# Mutating a minibinder against an ArpU family regulator

Our target was an ArpU family transcriptional regulator from Listeriaceae.

Target sequence: MNKCKEAERLLFKYNTLLLSLPKRSMPRRTEDNQLKLTKRIAESTMYTEIRQITDAINKLNGDQREVLLAKYVSQKKRTNIEVYMSIGWSESHYYRLKKAALEGFLTAYYAEQTQAKPVMTH

Starting minibinder: MTRREIREAALRALREAREEVRAAGNIPPDTRRWHIRKAIKRRVLARGYGPDAQKIIVVGNEALAALPPQ

Here is the predicted structure of the unmutated complex.
Amino acid sequence: MNKCKEAERLLFKYNTLLLSLPKRSMPRRTEDNQLKLTKRIAESTMYTEIRQITDAINKLNGDQREVLLAKYVSQKKRTNIEVYMSIGWSESHYYRLKKAALEGFLTAYYAEQTQAKPVMTH
Amino acid sequence: MTRREIREAALRALREAREEVRAAGNIPPDTRRWHIRKAIKRRVLARGYGPDAQKIIVVGNEALAALPPQ
């Protein structure tokens, strides 16, 4: 299976989940485009899924995160051309960066899933 | 503008943008590149290169990206 396709599916799901939330519940963006979850999301039944994807996005470098947020996490659908023109990359650089970002996101996402869970001891 | 002139303008904008961000101080390392790219764009647009401005911005951004991380 293509890692990029799987990463895209997760990011589409993430955006769909975010768009289902009230505007006040939307994550805020820091200066470096990191996502900061609101208290209202932490109280949501969708919290774990939103947090896991958010954490993986935040582990990317700034250039990679910027590309994924501009392409996949927005209210308006943007073409790849609109994204790289807006950010200021050449087409070839943008596609290399996007591929690396999607693969890095998926790697970070599954690294969280494979962390050992504490064995309950009472 | 010729290819050489675009490159020279881009490297000038990059140099000036890096100095601006360095002089500002207290910019976290993870955000420094993003601030440099914003400064490149602002400086290029302010100089009025017309249709070549986009090419100059792209060349400057990619020259920055070719430097070692951090």
């Amino acid at each position: 299976m293509n890692k990029c396709k799987e990463a895209e599916r997760l990011l589409f799901k993430y955006n769909t989940l975010l768009l289902s939330l009230p505007k006040r519940s939307m994550p805020r963006r820091t200066e470096d485009n990191q996502l900061k979850l609101t208290k209202r999301i932490a109280e949501s039944t969708m919290y774990t899924e939103i947090r896991q994807i958010t954490d993986a996005i935040n582990k990317l470098n700034g250039d990679q995160r910027e590309v994924l947020l501009a392409k996949y996490v927005s209210q308006k659908k943007r073409t790849n051309i609109e994204v790289y023109m807006s950010i200021g990359w050449s087409e070839s650089h943008y596609y290399r960066l996007k591929k690396a970002a999607l693969e890095g996101f998926l790697t970070a996402y599954y690294a969280e899933q494979t962390q050992a869970k504490p064995v309950m001891t009472h | 503008m010729t290819r050489r002139e675009i490159r020279e303008a881009a490297l000038r904008a990059l140099r000036e943008a890096r100095e601006e961000v360095r002089a500002a101080g207290n910019i976290p390392p993870d955000t420094r590149r993003w601030h440099i790219r914003k400064a490149i764009k602002r400086r290029v647009l302010a100089r009025g290169y017309g249709p070549d401005a986009q090419k100059i911005i792209v060349v400057g951004n990619e020259a920055l990206a070719a430097l070692p991380p951090q």

Every structure and outcome you will meet here came from prediction rather than measurement.

## Glu62Arg

We began in the binder's third helix with Glu62Arg. The glutamate lay against the target's Trp89, Ser90 and His93, and hydrogen-bonded to Ser90, including its backbone.

This variant's predicted binding fell far below that of the running best, at this point the starting design. It could not be placed reliably on the target. A carboxylate accepts hydrogen bonds whereas arginine donates them, so the swap probably broke the pairing with Ser90.

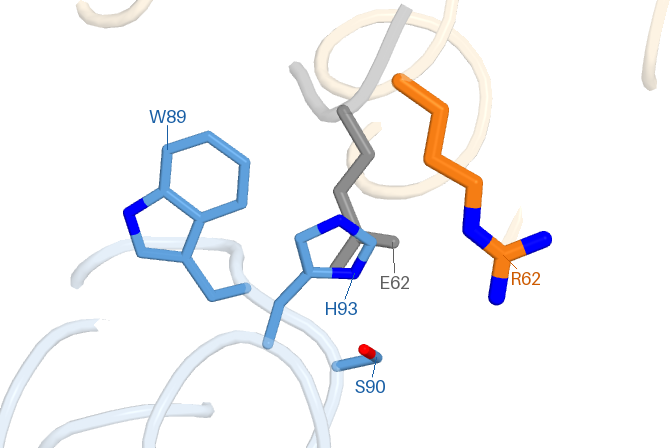
Glu62Arg beside the target's Trp89, Ser90 and His93, with the old side chain gray, the new one orange and target residues blue. Throughout, dashed lines are the polar contacts of just the one model drawn; a bond that most other predictions lack is treated as absent in the text.

## Ala23Arg/Asp30Asn/Leu45Arg

Next came Ala23Arg/Asp30Asn/Leu45Arg. Ala23 in the binder's first helix and Leu45 in its second made no lasting contact with the target. Asp30, in the loop between them, just grazed the target's Gln34 and Gly62.

Here, predicted recognition of the target improved, and this variant became the running best. Asn30 formed a backbone-to-backbone hydrogen bond with the target's Gly62, and the binder's Pro28 settled against the target's Asp32. Neither arginine made a steady contact. All three mutations made the binder more positive, which may have suited this acidic patch, but we could not credit any one of them.

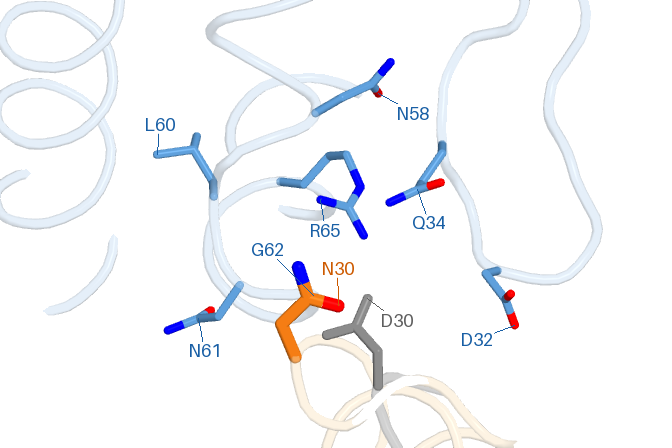
Asp30Asn among the target's Asp32, Gln34, Asn61, Gly62 and Arg65.

## Arg37His/Glu62Leu/Ala65Glu

Now consider Arg37His/Glu62Leu/Ala65Glu. Arg37, in the binder's second helix, formed salt bridges with the target's Asp63 and Glu66 and leaned on its Trp89. Glu62 held the target's Ser90, while Ala65 brushed its Trp89 and His93.

Our calculations indicated that this combination strongly disfavored complex formation. No trustworthy arrangement emerged. Histidine is short and mostly uncharged, and leucine's side chain cannot hydrogen-bond, so two polar anchors may have failed together.

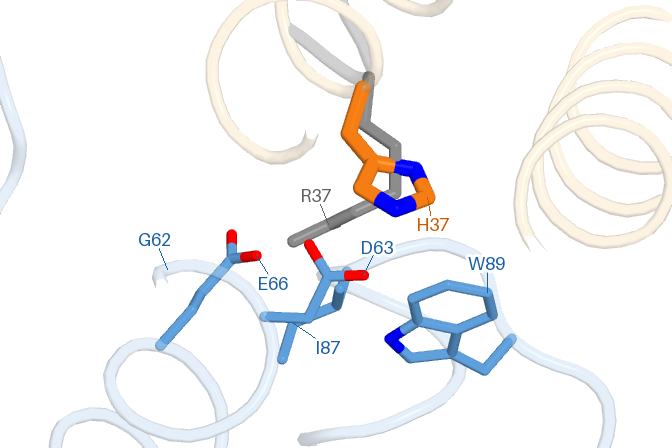
Arg37His, overlaid on the earlier design's pose, near the target's Asp63, Glu66 and Trp89.

## Arg37Glu

Arg37Glu was a single charge reversal at the binder residue that bridged the target's Asp63 and Glu66.

The computed verdict was a large loss. The model found no convincing way to dock this variant. Most likely, a carboxylate facing two others had turned attraction into repulsion.

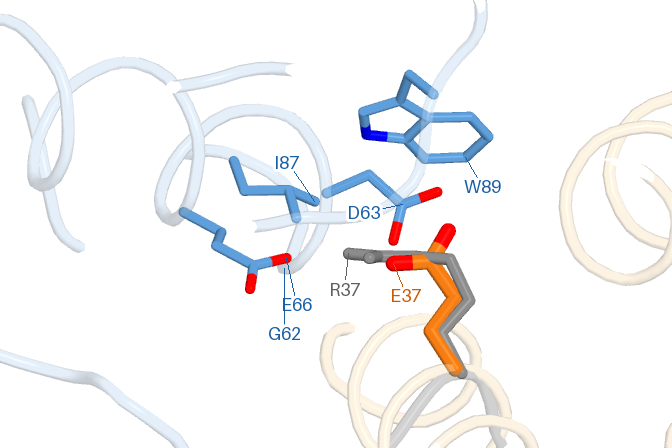
Arg37Glu, superimposed on the earlier design's pose, with the target's Asp63, Glu66 and Trp89.

## Asn30Gln/Glu62Gly

Asn30Gln/Glu62Gly changed two separate sites. The binder's Asn30 had its backbone bonded to the target's Gly62, and Glu62 was hydrogen-bonded to the target's Ser90.

The predicted effect on binding was strongly unfavorable. Neither new residue kept hold of the target. The binder's Pro28 and His35 also let go of the target's Asp32, and its Trp34 left the target's Asn33. Glycine offers no side chain and tends to weaken helices, which made it a plausible culprit, though glutamine may have contributed.

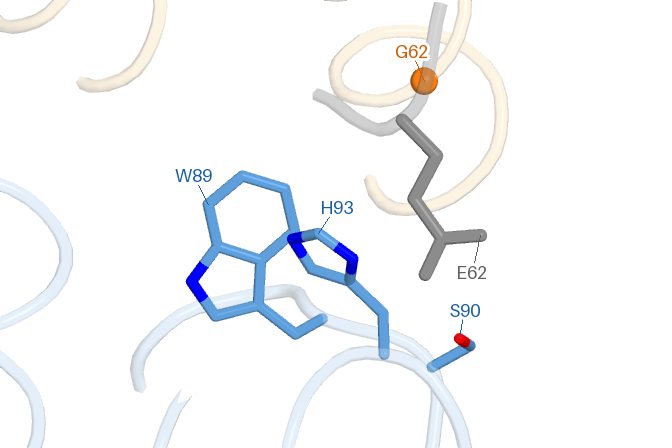
Glu62Gly next to the target's Trp89, Ser90 and His93.

## Lys41Arg

With Lys41Arg we returned to the binder's second helix, where the lysine donated a hydrogen bond to the backbone of the target's Ser86.

In prediction, this variant underperformed the running best. And yet Arg41 gained a salt bridge with the target's Glu66 and a hydrogen bond to its Ile87 backbone, while the binder's Arg45 took over the bond to Ser86. Those contacts did not explain the decline. Perhaps a second bulky cation near Glu66 competed with the binder's Arg37.

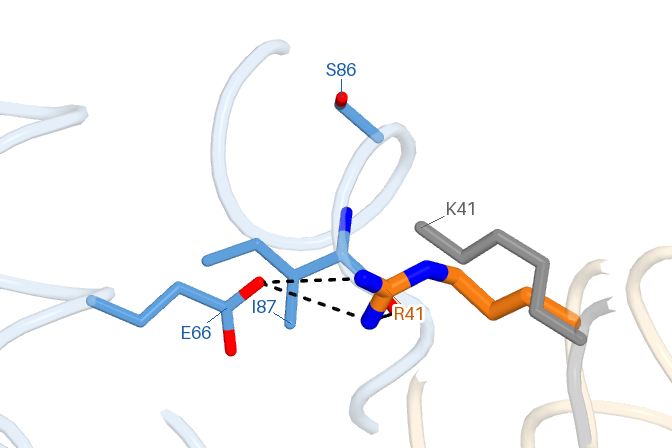
Lys41Arg with the target's Glu66, Ser86 and Ile87.

## Arg37Met

Arg37Met put a long, neutral side chain where the binder's arginine had paired with the target's Asp63 and Glu66 and rested on its Trp89.

Modelled recognition was far poorer than in the running best, and the binder's placement became uncertain. Methionine has much of arginine's reach, so length alone seemed insufficient. Taken with the glutamate result, this suggested that the acidic pair needed a positive partner.

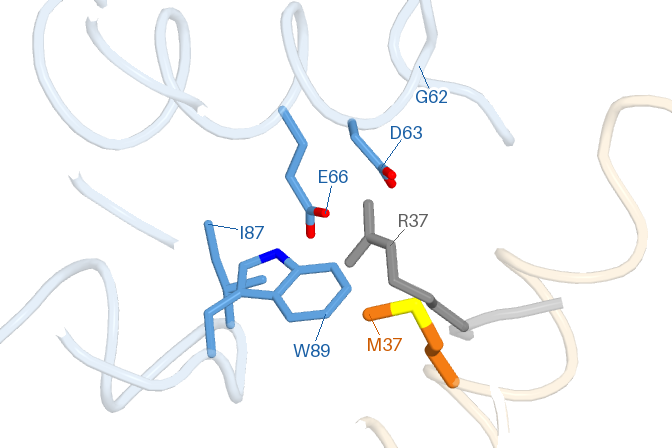
Arg37Met beside the target's Asp63, Glu66 and Trp89.

## Asn61Met

Then we came to Asn61Met in the third helix. The binder's asparagine hydrogen-bonded to the backbone of the target's Gly88 and sat against its Trp89.

The calculations indicated that this mutation weighed heavily against forming the complex. They gave no dependable binding geometry. Methionine could not replace the amide's hydrogen bond, and it may also have been too long for this spot.

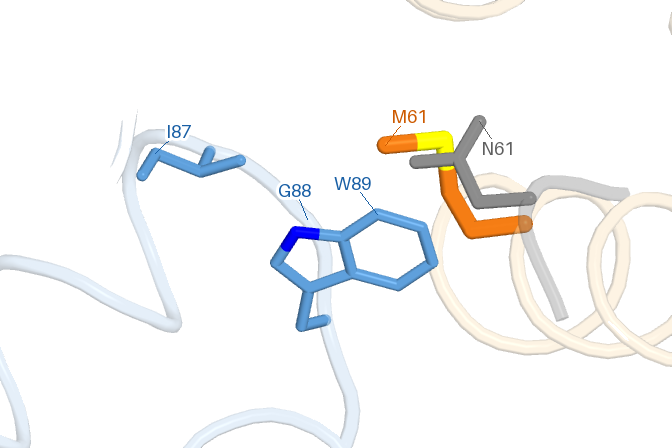
Asn61Met near the target's Ile87, Gly88 and Trp89.

## Lys41Met

Lys41Met exchanged a charged tip for a thioether, at the binder residue that bonded to the backbone of the target's Ser86.

The verdict from prediction was a large gain, and this became the running best. Met41 nestled against the target's Ile87. Around it, the binder's Arg37 bonded to the Ile87 backbone, Lys38 formed a salt bridge with the target's Glu66, and Arg45 reached the Ser86 backbone. The binder's Val58 lost touch with the target's Gly88.

Why might methionine succeed where arginine had not? A flexible, nonpolar side chain probably suited Ile87, and removing one charge from a cluster of cations may have freed its neighbors to make the polar contacts.

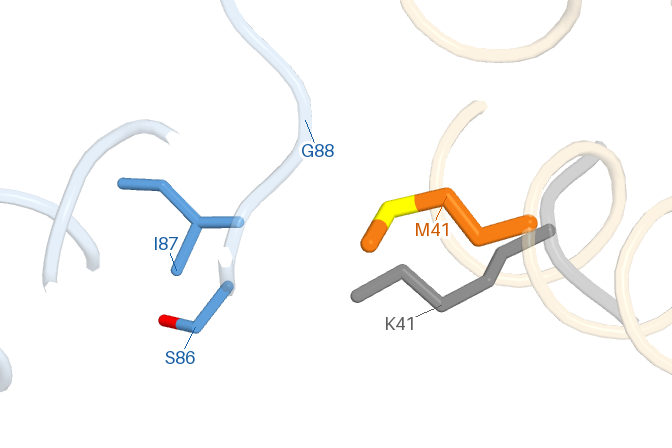
Lys41Met alongside the target's Ser86, Ile87 and Gly88.

## Pro28Leu/Arg33Asn

Pro28Leu/Arg33Asn took us back toward the binder's loop. Pro28 rested on the target's Asp32, and Arg33, early in the second helix, only skimmed the target's Asp63.

The expected effect on binding was favorable, so both mutations joined the running best. Leu28 spanned the target's Asp32 and Gln34, while Asn33 remained marginal. The binder's Asn30 now touched the target's Asn61, and its Thr31 hydrogen-bonded to the target's Asp32. Replacing proline may have let the loop fit more closely, although the two mutations were never separated.

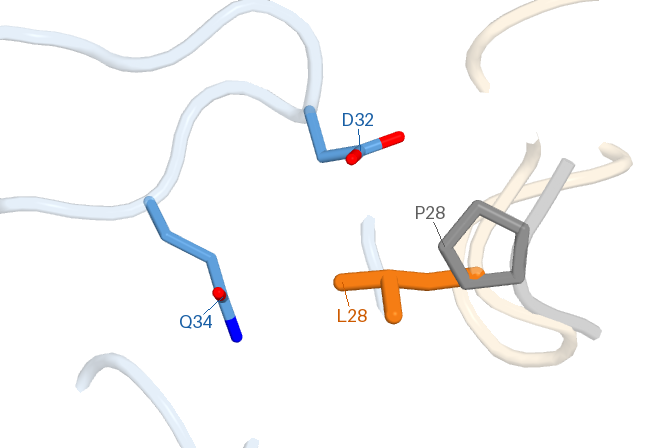
Pro28Leu with the target's Asp32 and Gln34.

## Met41Leu/Glu62Ala

In Met41Leu/Glu62Ala, the first binder residue had been lying on the target's Ile87, and the second had been bonded to its Ser90.

This variant's computed binding trailed the running best. Leu41 scarcely reached the target's Ser86 and Ile87, and Ala62 made no stable contact. The binder's Arg37 lost its bond to the Ile87 backbone, and Ala65 came off the target's Trp89. Both replacements were shorter, and either could have loosened the fit.

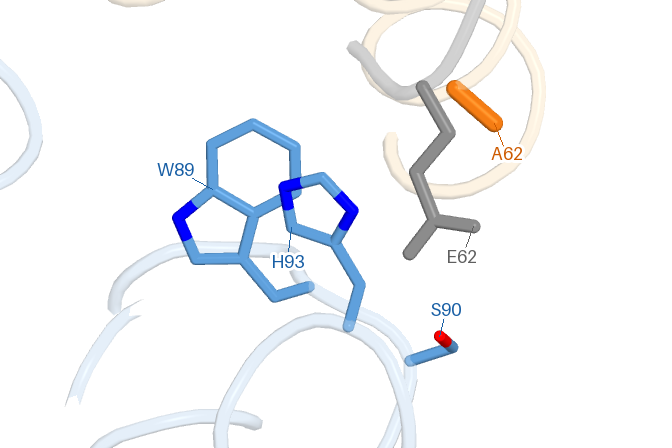
Glu62Ala by the target's Trp89, Ser90 and His93.

## Asn61Leu

Asn61Leu kept roughly the shape of the binder's asparagine while removing the amide that bonded to the backbone of the target's Gly88.

Predicted recognition was much poorer than in the running best. Leucine still lay against the target's Gly88 and Trp89, but without the hydrogen bond. The binder's Arg45 and Gln54 lost their bonds to the target backbone at Ser86 and Met85, and Arg37 no longer pressed against the target's Asp63. So filling the space was apparently not enough, and the amide may have kept the surrounding contacts in register.

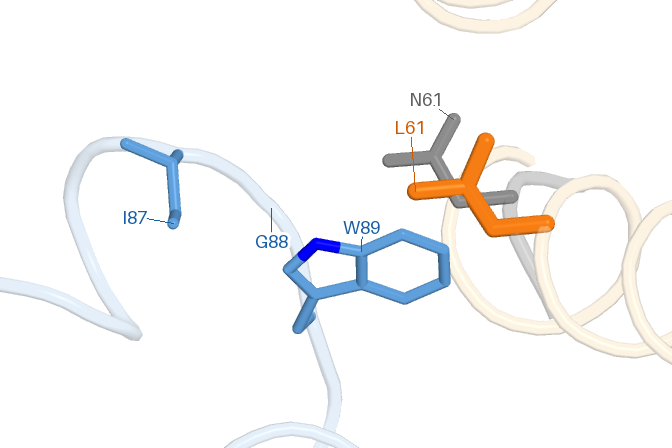
Asn61Leu against the target's Ile87, Gly88 and Trp89.

## Ile57Val/Asn61Arg

Ile57Val/Asn61Arg altered two binder residues one helical turn apart. Ile57 covered the target's Gly88, and Asn61 bonded to that glycine's backbone.

By our calculations, the pair strongly disfavored complex formation. Val57 hardly reached Gly88. Arg61 looked busy, forming salt bridges with the target's Asp63 and Glu66, bonding to its Ile87 backbone and contacting its Gly88 and Trp89. But the Gly88 hydrogen bond was gone, the binder's Arg37 lost Ile87, and Lys38 lost Glu66. The new arginine seemed to compete for partners that were already served.

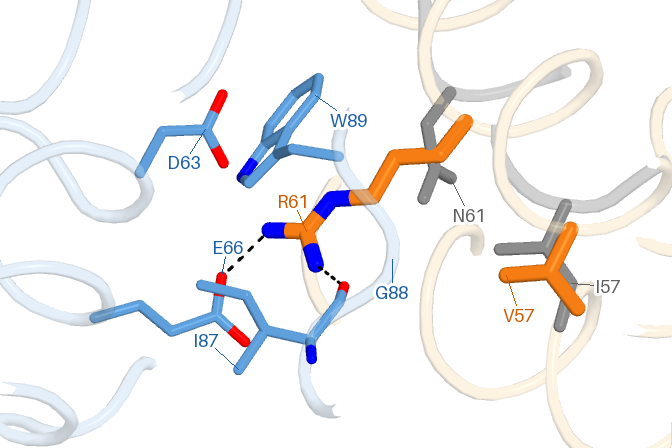
Ile57Val/Asn61Arg with the target's Asp63, Glu66, Ile87, Gly88 and Trp89.

## Asn26Glu/Glu62Pro

Asn26Glu/Glu62Pro involved a binder loop residue, Asn26, with no regular target partner, and Glu62, which engaged the target's Trp89, Ser90 and His93.

The modelled verdict was a heavy loss, with no credible complex to inspect. Proline removed the carboxylate and could have distorted the third helix, though we could not rule out a cost from Glu26.

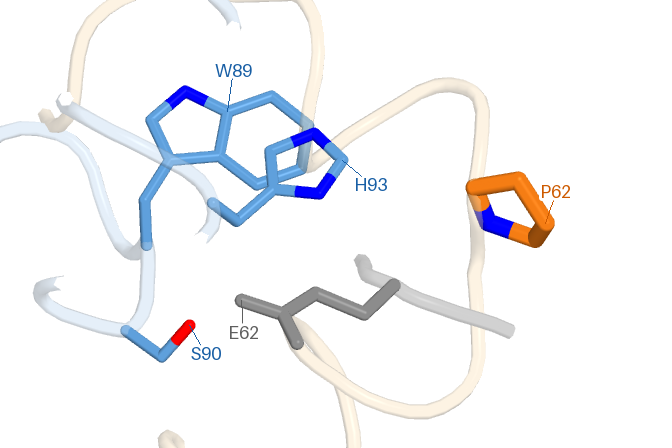
Glu62Pro, laid over the earlier design's pose, near the target's Trp89, Ser90 and His93.

## Thr31Glu/Arg45Lys/Glu62Met

Now take Thr31Glu/Arg45Lys/Glu62Met. These three binder residues had been hydrogen-bonded to the target's Asp32, Ser86 backbone and Ser90, respectively.

The predicted effect on binding was unfavorable. Glu31 stayed against the target's Asp32, and traded its bond there for one to the target's Gln34 and a salt bridge with its Arg65. Lys45 found no steady partner. Met62 touched the target's Trp89, Ser90 and His93 without hydrogen bonding. The binder's Leu28 also left Asp32, and Arg37 lost its packing on the target's Asp63 and its bond to Ile87. The new polar contacts apparently did not repay these losses, whichever mutation caused them.

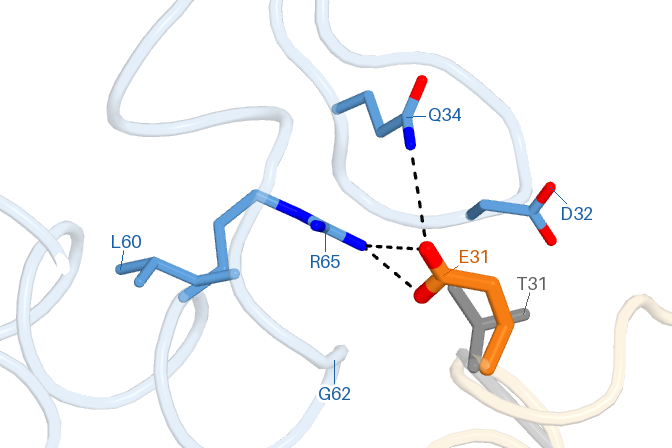
Thr31Glu amid the target's Asp32, Gln34, Gly62 and Arg65.

## Arg45Met/Ile57Val

Arg45Met/Ile57Val changed the binder's Arg45, bonded to the backbone of the target's Ser86, and Ile57, which sat on the target's Gly88.

This variant's predicted binding roughly paralleled the running best, which we kept. Met45 made no persistent contact, Val57 only brushed Gly88, and the binder's Met41 slipped off the target's Ile87.

These contacts therefore looked dispensable, and Met41 may have helped more by removing lysine's charge than by packing. The result also pointed to arginine as the likelier problem in Ile57Val/Asn61Arg.

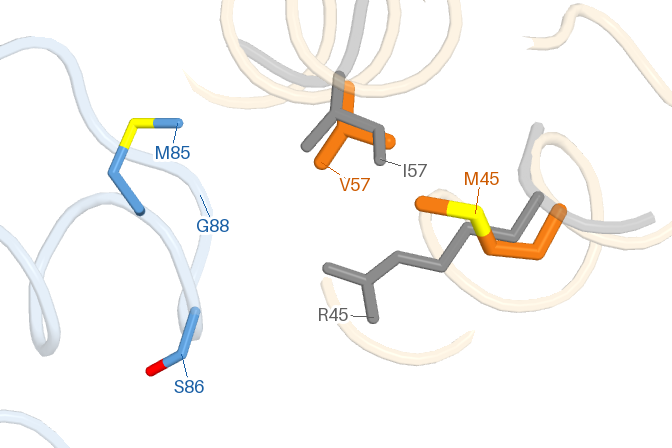
Arg45Met/Ile57Val near the target's Met85, Ser86 and Gly88.

## The resulting design

The overall best carried Ala23Arg/Pro28Leu/Asp30Asn/Arg33Asn/Lys41Met/Leu45Arg. It was predicted to bind far better than the starting design, with a confidently modelled interface.

Final sequence: MTRREIREAALRALREAREEVRRAGNILPNTRNWHIRKAIMRRVRARGYGPDAQKIIVVGNEALAALPPQ

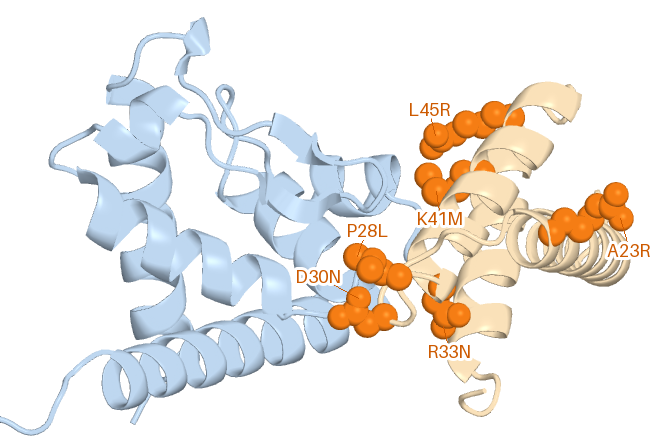
The whole final complex, with the target pale blue, the binder pale orange and side chains that differ from the start as orange spheres.

## What this target wants

So what should you take away? The predictions favored three polar anchors on the binder: a long, positive Arg37 facing the target's Asp63 and Glu66, the compact amide of Asn61 at its Gly88 backbone, and the carboxylate of Glu62 at its Ser90. All three also touched the target's Trp89. Every variant replacing one of them fared worse, although most changes at position 62 came with other mutations.

At binder position 41, the predictions favored flexible, uncharged methionine over lysine or arginine. In the binder's loop they favored Leu28 and Asn30, near the target's Asp32, Gln34 and Gly62, though each arrived as part of a combination. Binder positions 45 and 57 appeared more forgiving.

The predictions argued against swapping the polar anchors for hydrophobic side chains, reversing their charges, or crowding the target's acidic pair with another arginine from position 41 or 61. They favored new contacts that left the existing anchors in place.